Fitting a nanobody to a helix and its neighbouring loops on a PAS domain-containing protein

The surface covered here is a stretch of helix with an oily face, bordered by loops that carry charges of both signs. It belongs to a PAS domain-containing protein from Kordiimonas, and the binder is a nanobody. Every structure and every binding result below comes from a computer model; none has been measured. Residues are counted straight along each chain, not by an antibody scheme.

Target sequence: MNMSEPQQRMLSHWTKLSMRRGDLPSRADMKLKDIGRYASKIIIIDVKDDPIDYEYRLIGQDVADELNRDYTGSRFSDVPGKGPGSSFWEHVTRTREEAKPNYWTELCSIVKAGEKETGILYLPLASDHKTPDKIMLVMHFGRCTALPYTDSSASQYHM

Starting binder, the first baseline: QVQLVESGGGSVQAGGSLRLSCAASGTTFKIYFEGWFRQAPGKEREGVAALVFIGGFTYYADSVKGRFTVSLDNAKNTVYLQMNSLKPEDTALYYCAAFPRKRGYKKTLTRNMYWGQGTQVTVSA

A model of the two together, with the target as the first chain:
């Protein structure tokens, strides 16, 4: 796995905080002085209950620019392609359930050469330090591998 | 009951090496080893090394980086800490921690940490 330098730094910082507490860091533990230089590459997701859903709480400027949309305030279930069964939904759900960092890559739409490969670091956060109620994503928009269009299960990534 | 049992501690001269082991038993469910912690008398607990399970990424405290190596043997359900170039400042009670692997889509999942009782490491000048 090829995490970017910002992703590696953020994972190291999260791990340091987790080791200090002996459990999960909170959103408040992730202080601006420590993470602010990476803020443009971050998404913060709120976990919602009854029914289970996820809400975009914060989207960094570089991420919003890359997506050409700002989904802040939107629920995953209300955004096309983000609801239950989608890759993004499943990855956020697994991170919440496993209560540990995870990393997955997403491939861009297969349209033309030079597609971007998006690496996403998922960091669980808990206001009570035990039960995740936020997920912080650290995004890396790299060069996507150009692939022929296919309906096969090998093509599993879109944003 | 999940039990984490550390072993491999002892006394060694500065510059020496020790290898600690932490074995998990008493569980029918999978666990994730968090890693290794240490505590010297009169000091706060310090995280030493953590397993993160992302592309071989491991975390080390600055004080031990380059000298300590954490590793995992999944088949033996055992995590290790190789400690080289030991210093008197490394003297402490060393213990491991782990938490259960969770599955499903429960409304709330608490990360219940398990802690070992520890093994003493003493490094003489």
């Amino acid at each position: 796995m090829n995490m970017s330098e910002p992703q590696q730094r953020m994972l190291s910082h999260w791990t340091k905080l987790s080791m200090r507490r002996g459990d999960l860091p909170s959103r408040a533990d992730m202080k601006l002085k420590d993470i602010g230089r990476y803020a443009s590459k971050i998404i913060i997701i709120d976990v919602k209950d009854d029914p289970i859903d996820y809400e975009y709480r914060l989207i960094g400027q570089d991420v919003a620019d890359e997506l050409n949309r700002d989904y802040t305030g939107s629920r995953f279930s209300d955004v096309p392609g983000k609801g239950p069964g989608s890759s993004f939904w499943e990855h956020v759900t697994r991170t919440r359930e496993e209560a540990k960092p995870n990393y997955w890559t997403e491939l861009c739409s297969i349209v033309k050469a030079g597609e971007k490969e998006t690496g996403i670091l998922y960091l669980p956060l808990a206001s009570d330090h035990k039960t995740p109620d936020k997920i912080m994503l650290v995004m890396h928009f790299g060069r996507c591998t150009a692939l022929p269009y296919t309906d096969s299960s090998a093509s599993q990534y879109h944003m | 009951q999940v039990q984490l049992v550390e072993s491999g501690g002892g006394s060694v001269q500065a510059g020496g090496s020790l290898r600690l082991s932490c074995a998990a038993s008493g569980t029918t469910f999978k666990i994730y080893f968090e890693g290794w912690f240490r505590q010297a008398p009169g000091k706060e607990r310090e995280g030493v090394a953590a397993l993160v399970f992302i592309g071989g990424f491991t975390y080390y405290a600055d004080s031990v980086k380059g000298r300590f190596t954490v590793s995992l043997d999944n088949a033996k359900n055992t995590v290790y800490l190789q400690m080289n170039s030991l210093k008197p400042e490394d003297t402490a009670l060393y213990y491991c921690a782990a938490f259960p692997r969770k599955r499903g889509y429960k409304k709330t999942l608490t990360r219940n940490m398990y802690w070992g009782q520890g093994t003493q490491v003493t490094v003489s000048a």

In the starting model, the binder's CDR2 lies along the target's helix, where V52, F57 and Y59 meet L11, S12, T15, K16 and M19. Its CDR1 residue Y32 covers the target's K100. Its long CDR3 runs past the acidic E97 and places R111 in a salt bridge with D23. Each step below changes the baseline, meaning the best design so far, and a variant replaces it only if it is predicted to bind better.

Problem. The binder's Y32 rests on the target's K100. In CDR3, K102 only grazes E97 and E98, Y105 makes a backbone hydrogen bond to E97, and T108 sits against T131. Is predicted binding lost with Y32F, K102F, Y105F and T108V?

Solution. Yes, predicted binding declines, and by a large margin, so the baseline stays. The model finds no trustworthy placement, so new contacts cannot be read. K102F swaps a positive charge near two acidic residues for an oily ring, which may contribute, but the four changes are not separated.

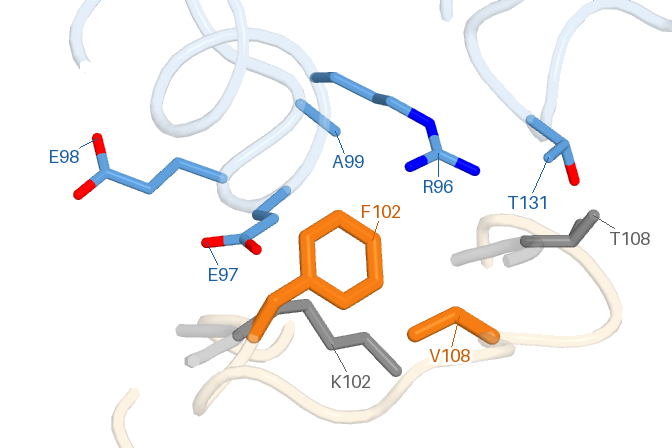
T108V and K102F laid onto the earlier pose, near the target's R96, E97, E98, A99 and T131; old side chains are gray, new ones orange and target residues blue. Here and below, any dashes link polar atoms that lie close in one sampled model; the text goes by what most predictions agree on, which may be fewer bonds.

Problem. In CDR2, V52 touches the target's L11, T15 and P101, and I54 touches M3, L11, P101, N102 and Y103. In CDR3, R101 sits close to R94, a like charge, and G104 just meets E97. Explain whether V52I, I54N, R101F and G104K together gain or lose predicted affinity.

Solution. The variant gains predicted affinity and becomes the baseline. I52 keeps all three contacts. N54 and K104 hold nothing steadily, but neighbouring F53 now covers M1, M3 and L11, and F101 lies against E97 and E98. Removing the repulsion between R101 and R94 probably helps, though the gain belongs to the set.

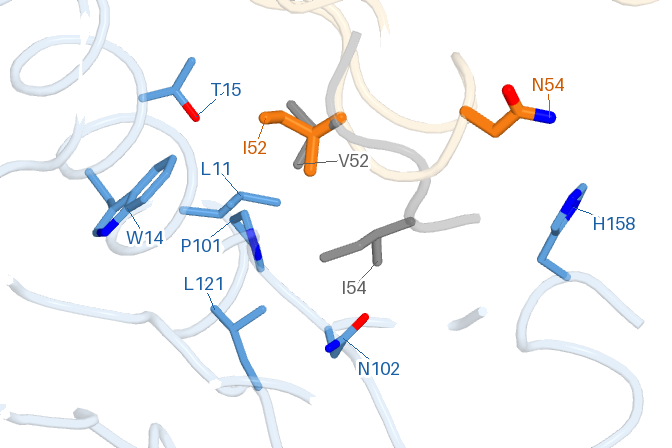
V52I and I54N near the target's L11, W14, T15, P101, N102, L121 and H158.

Problem. F57 in CDR2 covers the target's M3, L11 and S12. In CDR3, F99 brushes E98, A99 and K100, while T108 contacts R96 and T131 and hydrogen-bonds to R96. R111 pairs with D23, lies on L24 and A99, and hydrogen-bonds with the backbones of A99 and K130. Would F57P, F99Y, T108S and R111N damage this modelled interface?

Solution. Yes, predicted binding suffers badly, and the baseline stays. No reliable placement emerges, so the new contacts are unknown. Asparagine is uncharged and cannot replace arginine's salt bridge, which is a likely part of the loss.

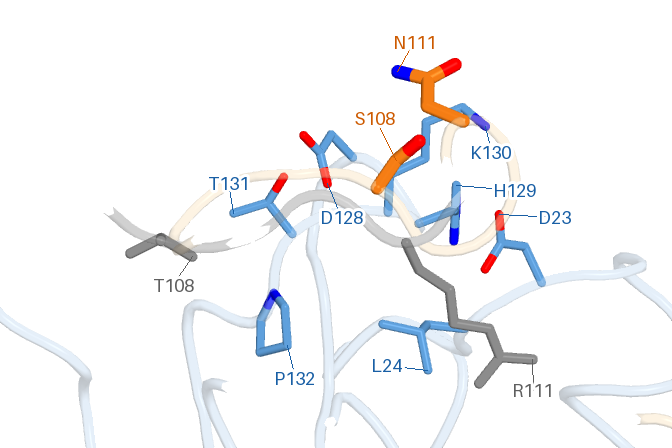
R111N and T108S laid onto the earlier pose, near the target's D23, L24, D128, H129, K130, T131 and P132.

Problem. Y32, T108 and R111 hold the contacts already described, and T110 touches the target's K130 and hydrogen-bonds to T131. Do Y32T, T108Y, T110S and R111P undermine what the baseline is predicted to do well?

Solution. Yes, they undermine it: predicted binding is worse, and the baseline stays. The binder shifts. T32 and S110 keep only faint contact with K100 and K130, while Y108 and P111 hold nothing steady. F57 gains Q8, R103 gains A99 and Y105 hydrogen-bonds to D49, but E34 loses its hydrogen bond to S18. Proline offers no charge for D23, a plausible reason among several.

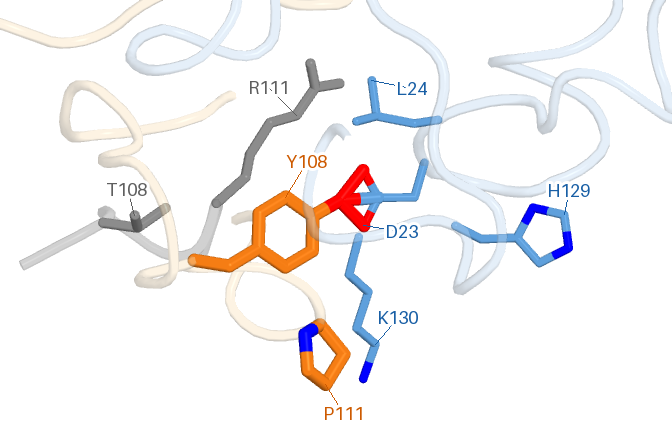
R111P and T108Y, with the old binder laid onto the new pose, near the target's D23, L24, H129 and K130.

Problem. Take only two positions: F57, on the target's M3, L11 and S12, and R111, paired with D23. Would the F57L and R111N variant be predicted to bind weaker than the baseline, or stronger?

Solution. Weaker, most likely, and by a wide margin in the model; the baseline stays. Again there is no dependable placement to read. Leucine is still oily, whereas asparagine gives up a full charge, so R111N looks the more costly change, but this pair cannot prove it.

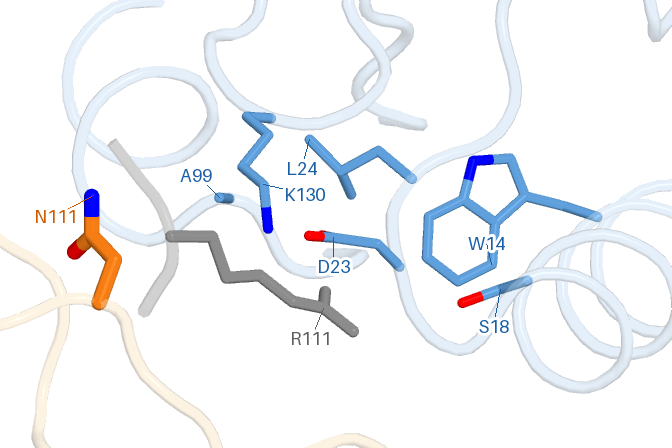
R111N near the target's W14, S18, D23, L24, A99 and K130.

Problem. A50 in CDR2 sits against the target's M19, and R111 keeps its salt bridge with D23. Do A50V and R111L compromise predicted recognition of the target?

Solution. Yes, predicted recognition is heavily compromised, and the baseline stays. V50 still meets M19, but L111 finds no steady partner and the binder shifts. Y32 leaves K100, F37 leaves M19 and E34 loses S18, while F57 gains Q8 and Y59 gains S12. Leucine has bulk but no charge, which fits the loss at D23.

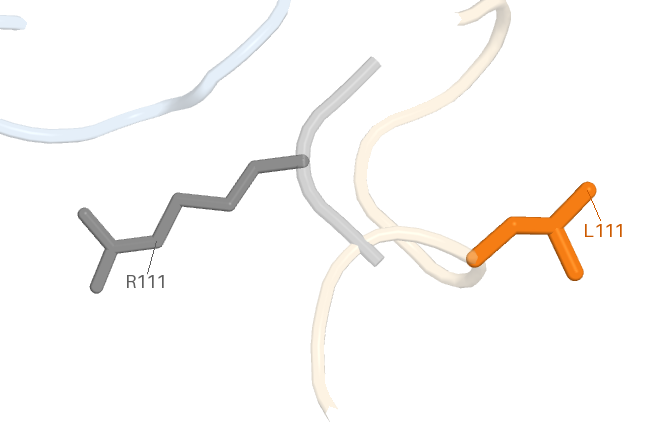
R111L, with the old binder laid onto the new pose; no target residue is close enough to be drawn.

Problem. In CDR3, R103 forms a salt bridge with the target's E97 while sitting near the like-charged R94, and R111 pairs with D23. Is predicted binding lost with R103S and R111V?

Solution. Yes, predicted binding declines, and the baseline stays. Neither S103 nor V111 holds a steady contact, and T108 loses R96. E34 gains a salt bridge with K100 and M113 gains G22, without making up the difference. Two salt bridges to acidic residues have gone, the simplest explanation.

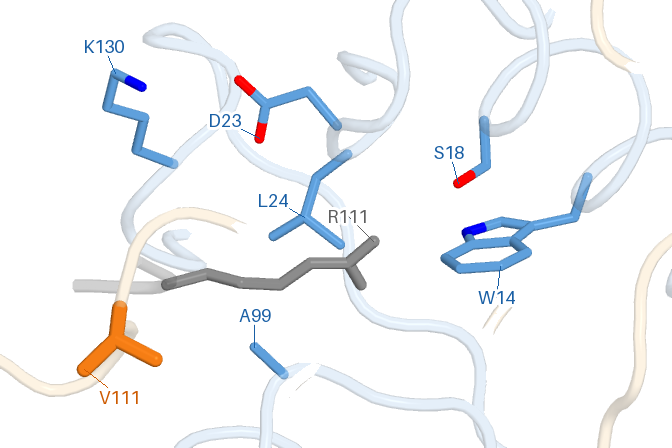
R111V near the target's W14, S18, D23, L24, A99 and K130.

Problem. G55 in CDR2, and K106 and N112 in CDR3, have no steady contact with the target. Explain whether G55L, K106R and N112H gain or lose predicted affinity relative to the baseline.

Solution. The variant gains predicted affinity and becomes the baseline. L55 now covers the target's M1, L11, P101, N102 and Y103, while R106 and H112 still touch nothing steadily. The pose shifts: Y32 reaches P101, F33 meets M19 and N54 hydrogen-bonds to the backbone of P101. An oily side chain where glycine had none probably helps, though the three changes were not tested apart.

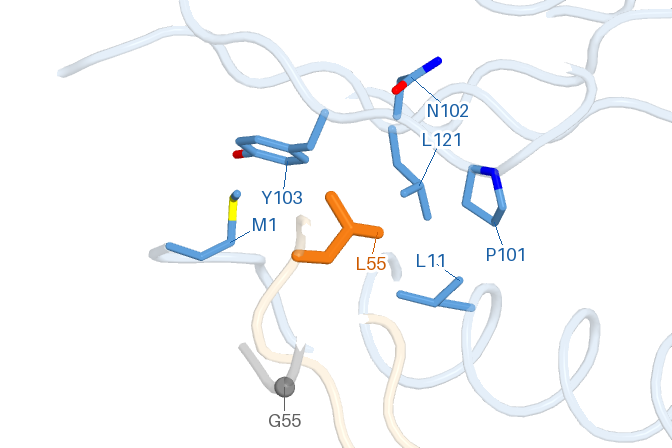
G55L, with the old binder laid onto the new pose, near the target's M1, L11, P101, N102, Y103 and L121.

Problem. Y32 now lies on the target's K100 and P101, A50 on M19, and M113 in CDR3 on G22. Would Y32N, A50D and M113Y damage the modelled interface?

Solution. Yes, predicted binding suffers greatly, and the baseline stays. The model offers no reliable placement. A50D sets a negative charge where a small side chain met oily M19, a likely problem, but Y32N also removes an aromatic ring and the two cannot be told apart.

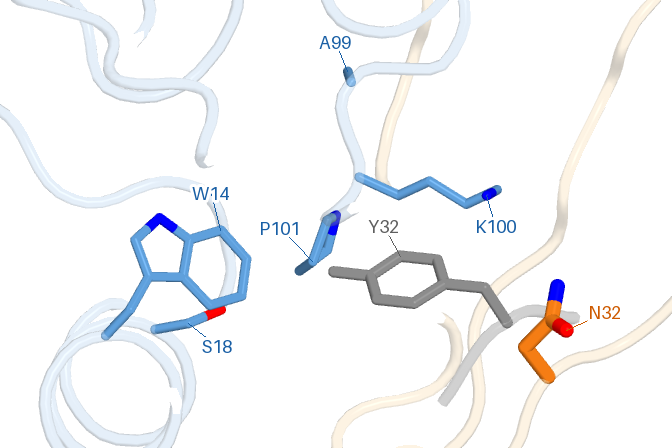
Y32N laid onto the earlier pose, near the target's W14, S18, A99, K100 and P101.

Problem. Y32 covers the target's K100 and P101, and Y59 in CDR2 lies along S12, T15, K16 and M19. Do Y32H and Y59R undermine the baseline's predicted strengths?

Solution. Yes, predicted binding is worse, and the baseline stays. H32 keeps K100 but not P101. R59 still touches T15, K16 and M19 and hydrogen-bonds to S12, yet it now sits close to K16, another positive charge. That repulsion may outweigh the contacts kept. The pose also shifts, and F33 loses M19.

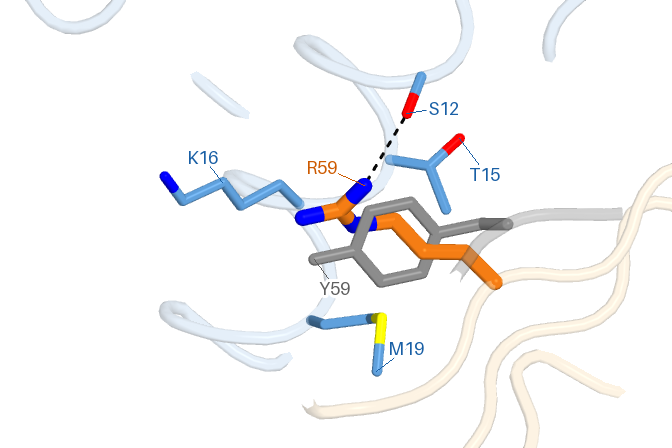
Y59R near the target's S12, T15, K16 and M19.

Problem. Y32 touches the target's K100 and P101, F101 touches E98 and K100, and M113 touches G22. Would Y32F, F101I and M113S be predicted to bind weaker than the baseline, or stronger?

Solution. Probably neither; the two are predicted to be roughly equal, and the baseline stays. F32 and I101 keep their predecessors' contacts, and S113 only brushes G22. After a shift, K102 forms a salt bridge with D23, while F99 loses D23. The first two changes keep oily bulk in place, which may be why little is lost.

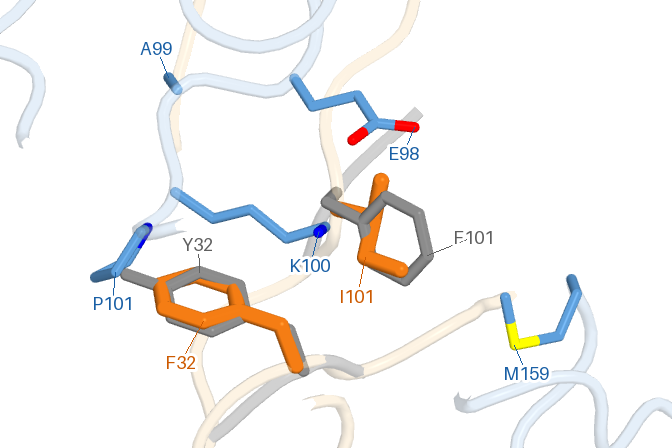
Y32F and F101I, with the old binder laid onto the new pose, near the target's E98, A99, K100, P101 and M159.

Problem. L55 covers the target's M1, L11, P101, N102 and Y103. F99 touches G22 and D23, R103 pairs with E98 near R94, and M113 meets G22. Do L55Q, F99L, R103N and M113L compromise predicted recognition?

Solution. Yes, predicted recognition is compromised, and the baseline stays. Q55 and N103 have no steady partner, L99 moves to K100, and L113 keeps G22. The pose shifts, and N54 loses its hydrogen bond to P101's backbone. Polar glutamine suits an oily patch poorly, and asparagine lacks the charge for E98; either could matter.

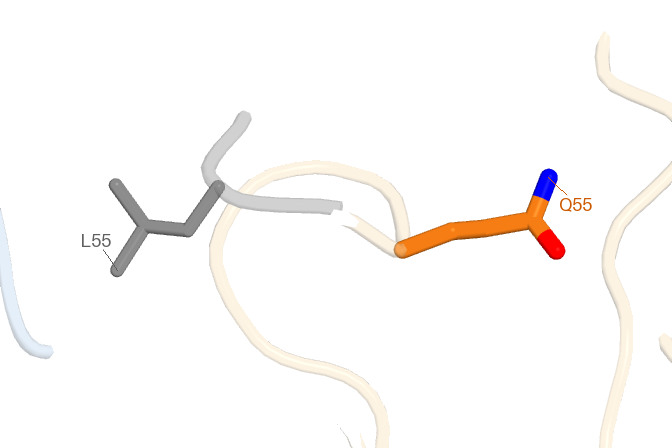
L55Q, with the old binder laid onto the new pose; no target residue is close enough to be drawn.

Problem. L55 holds its five contacts, and R111 pairs with the target's D23 and touches A99. Is predicted binding lost with L55W and R111Q?

Solution. Yes, predicted binding declines, and the baseline stays. W55 keeps all five contacts and adds L121 and M159, but Q111 holds nothing steady. Y105 also leaves E97. Neutral glutamine cannot form the salt bridge to D23, which may cost more than the larger ring earns.

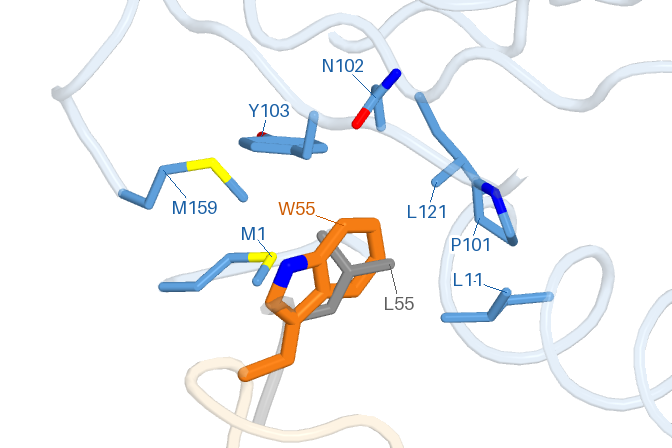
L55W near the target's M1, L11, P101, N102, Y103, L121 and M159.

Problem. Y32 rests on the target's K100 and P101, K102 grazes E97 and E98, R103 pairs with E98, and M113 touches G22. Explain whether Y32M, K102R, R103G and M113L gain or lose predicted affinity.

Solution. The variant loses predicted affinity, and the baseline stays. M32 keeps only K100, G103 grazes E97, and L113 keeps G22. R102 gains a hydrogen bond to the backbone of K130, and N54 one to N102. Glycine cannot supply the charge that R103 offered E98, a likely factor.

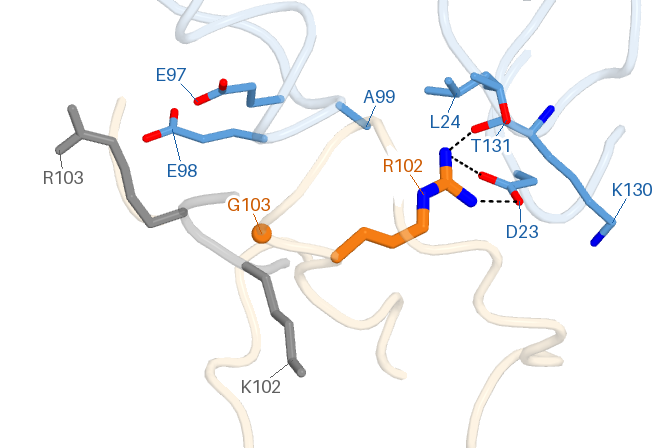
K102R and R103G near the target's D23, L24, E97, E98, A99, K130 and T131.

Problem. Y32, R103 and M113 stand as before, and T110 has no steady contact. Would Y32M, R103G, T110E and M113L damage the modelled interface?

Solution. Yes, predicted binding likely suffers, and the baseline stays. M32, G103 and E110 all lack steady contacts, and L113 only skims G22. N54 gains a hydrogen bond to N102. Losing both the ring over K100 and the charge facing E98 fits the result, without showing which matters more.

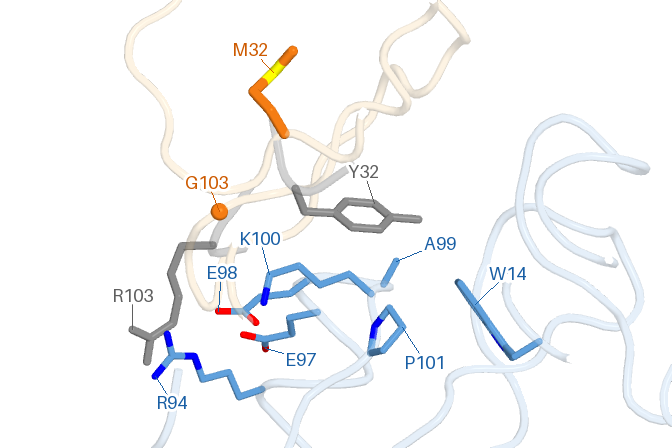
Y32M and R103G near the target's W14, R94, E97, E98, A99, K100 and P101.

Problem. F33 in CDR1 touches the target's M19, and T110 has no steady contact. Do F33M and T110D undermine what the baseline is predicted to do well?

Solution. No, they build on it: predicted binding improves, and this variant becomes the baseline. The contacts do not explain why. M33 only grazes T15, S18 and M19, and D110 only grazes K130, while N54 loses P101's backbone, L55 loses N102 and F99 loses D23.

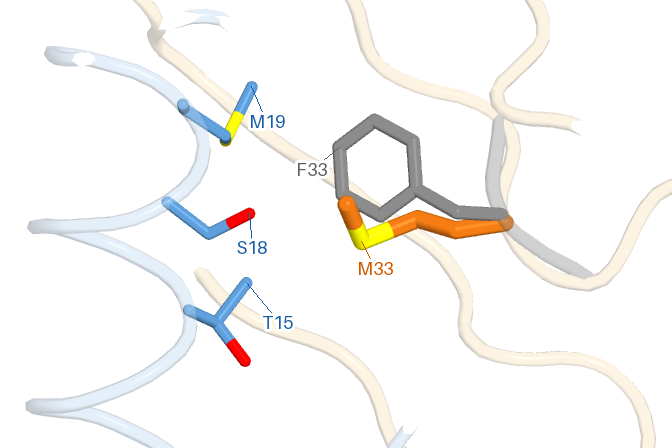
F33M near the target's T15, S18 and M19.

That last variant is the overall best, predicted to bind far better than the starting design, with a confidently modelled interface.

Final binder sequence: QVQLVESGGGSVQAGGSLRLSCAASGTTFKIYMEGWFRQAPGKEREGVAALIFNLGFTYYADSVKGRFTVSLDNAKNTVYLQMNSLKPEDTALYYCAAFPFKRKYRKTLDRHMYWGQGTQVTVSA

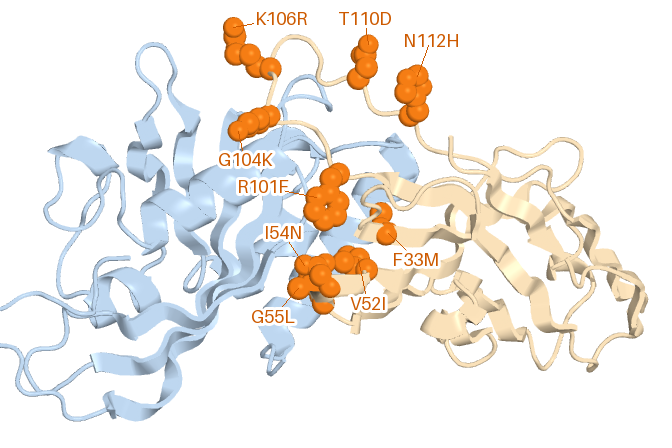
The whole final complex, with the target pale blue, the binder pale orange and the side chains that differ from the start as orange spheres.

What does this target want from a binder? The predictions favor an oily and aromatic CDR2 along the helix: I52 on L11, L55 on M1 and P101, F57 on M3, Q8, L11 and S12, and Y59 on S12, T15, K16 and M19. At 55, leucine arrived with a gain, while glutamine and tryptophan came with losses in mixed sets. A50 suits M19 by being small and uncharged. A positive charge at 59 is best avoided, since K16 is near.

The predictions also favor positive charge in CDR3 facing the target's acidic residues. R111 pairs with D23, and all five replacements tried there, always alongside other changes, came with losses. K102 also pairs with D23 in the final model, and R103 is worth keeping near E97 and E98. Position 101 is different: R94 is close, and an oily residue looks better than arginine. At 32, an aromatic ring over K100 and P101 seems safest; phenylalanine held level in one set but fell in another, and smaller or non-aromatic choices came only with losses. Because most changes were tested together, these are leanings, not proofs.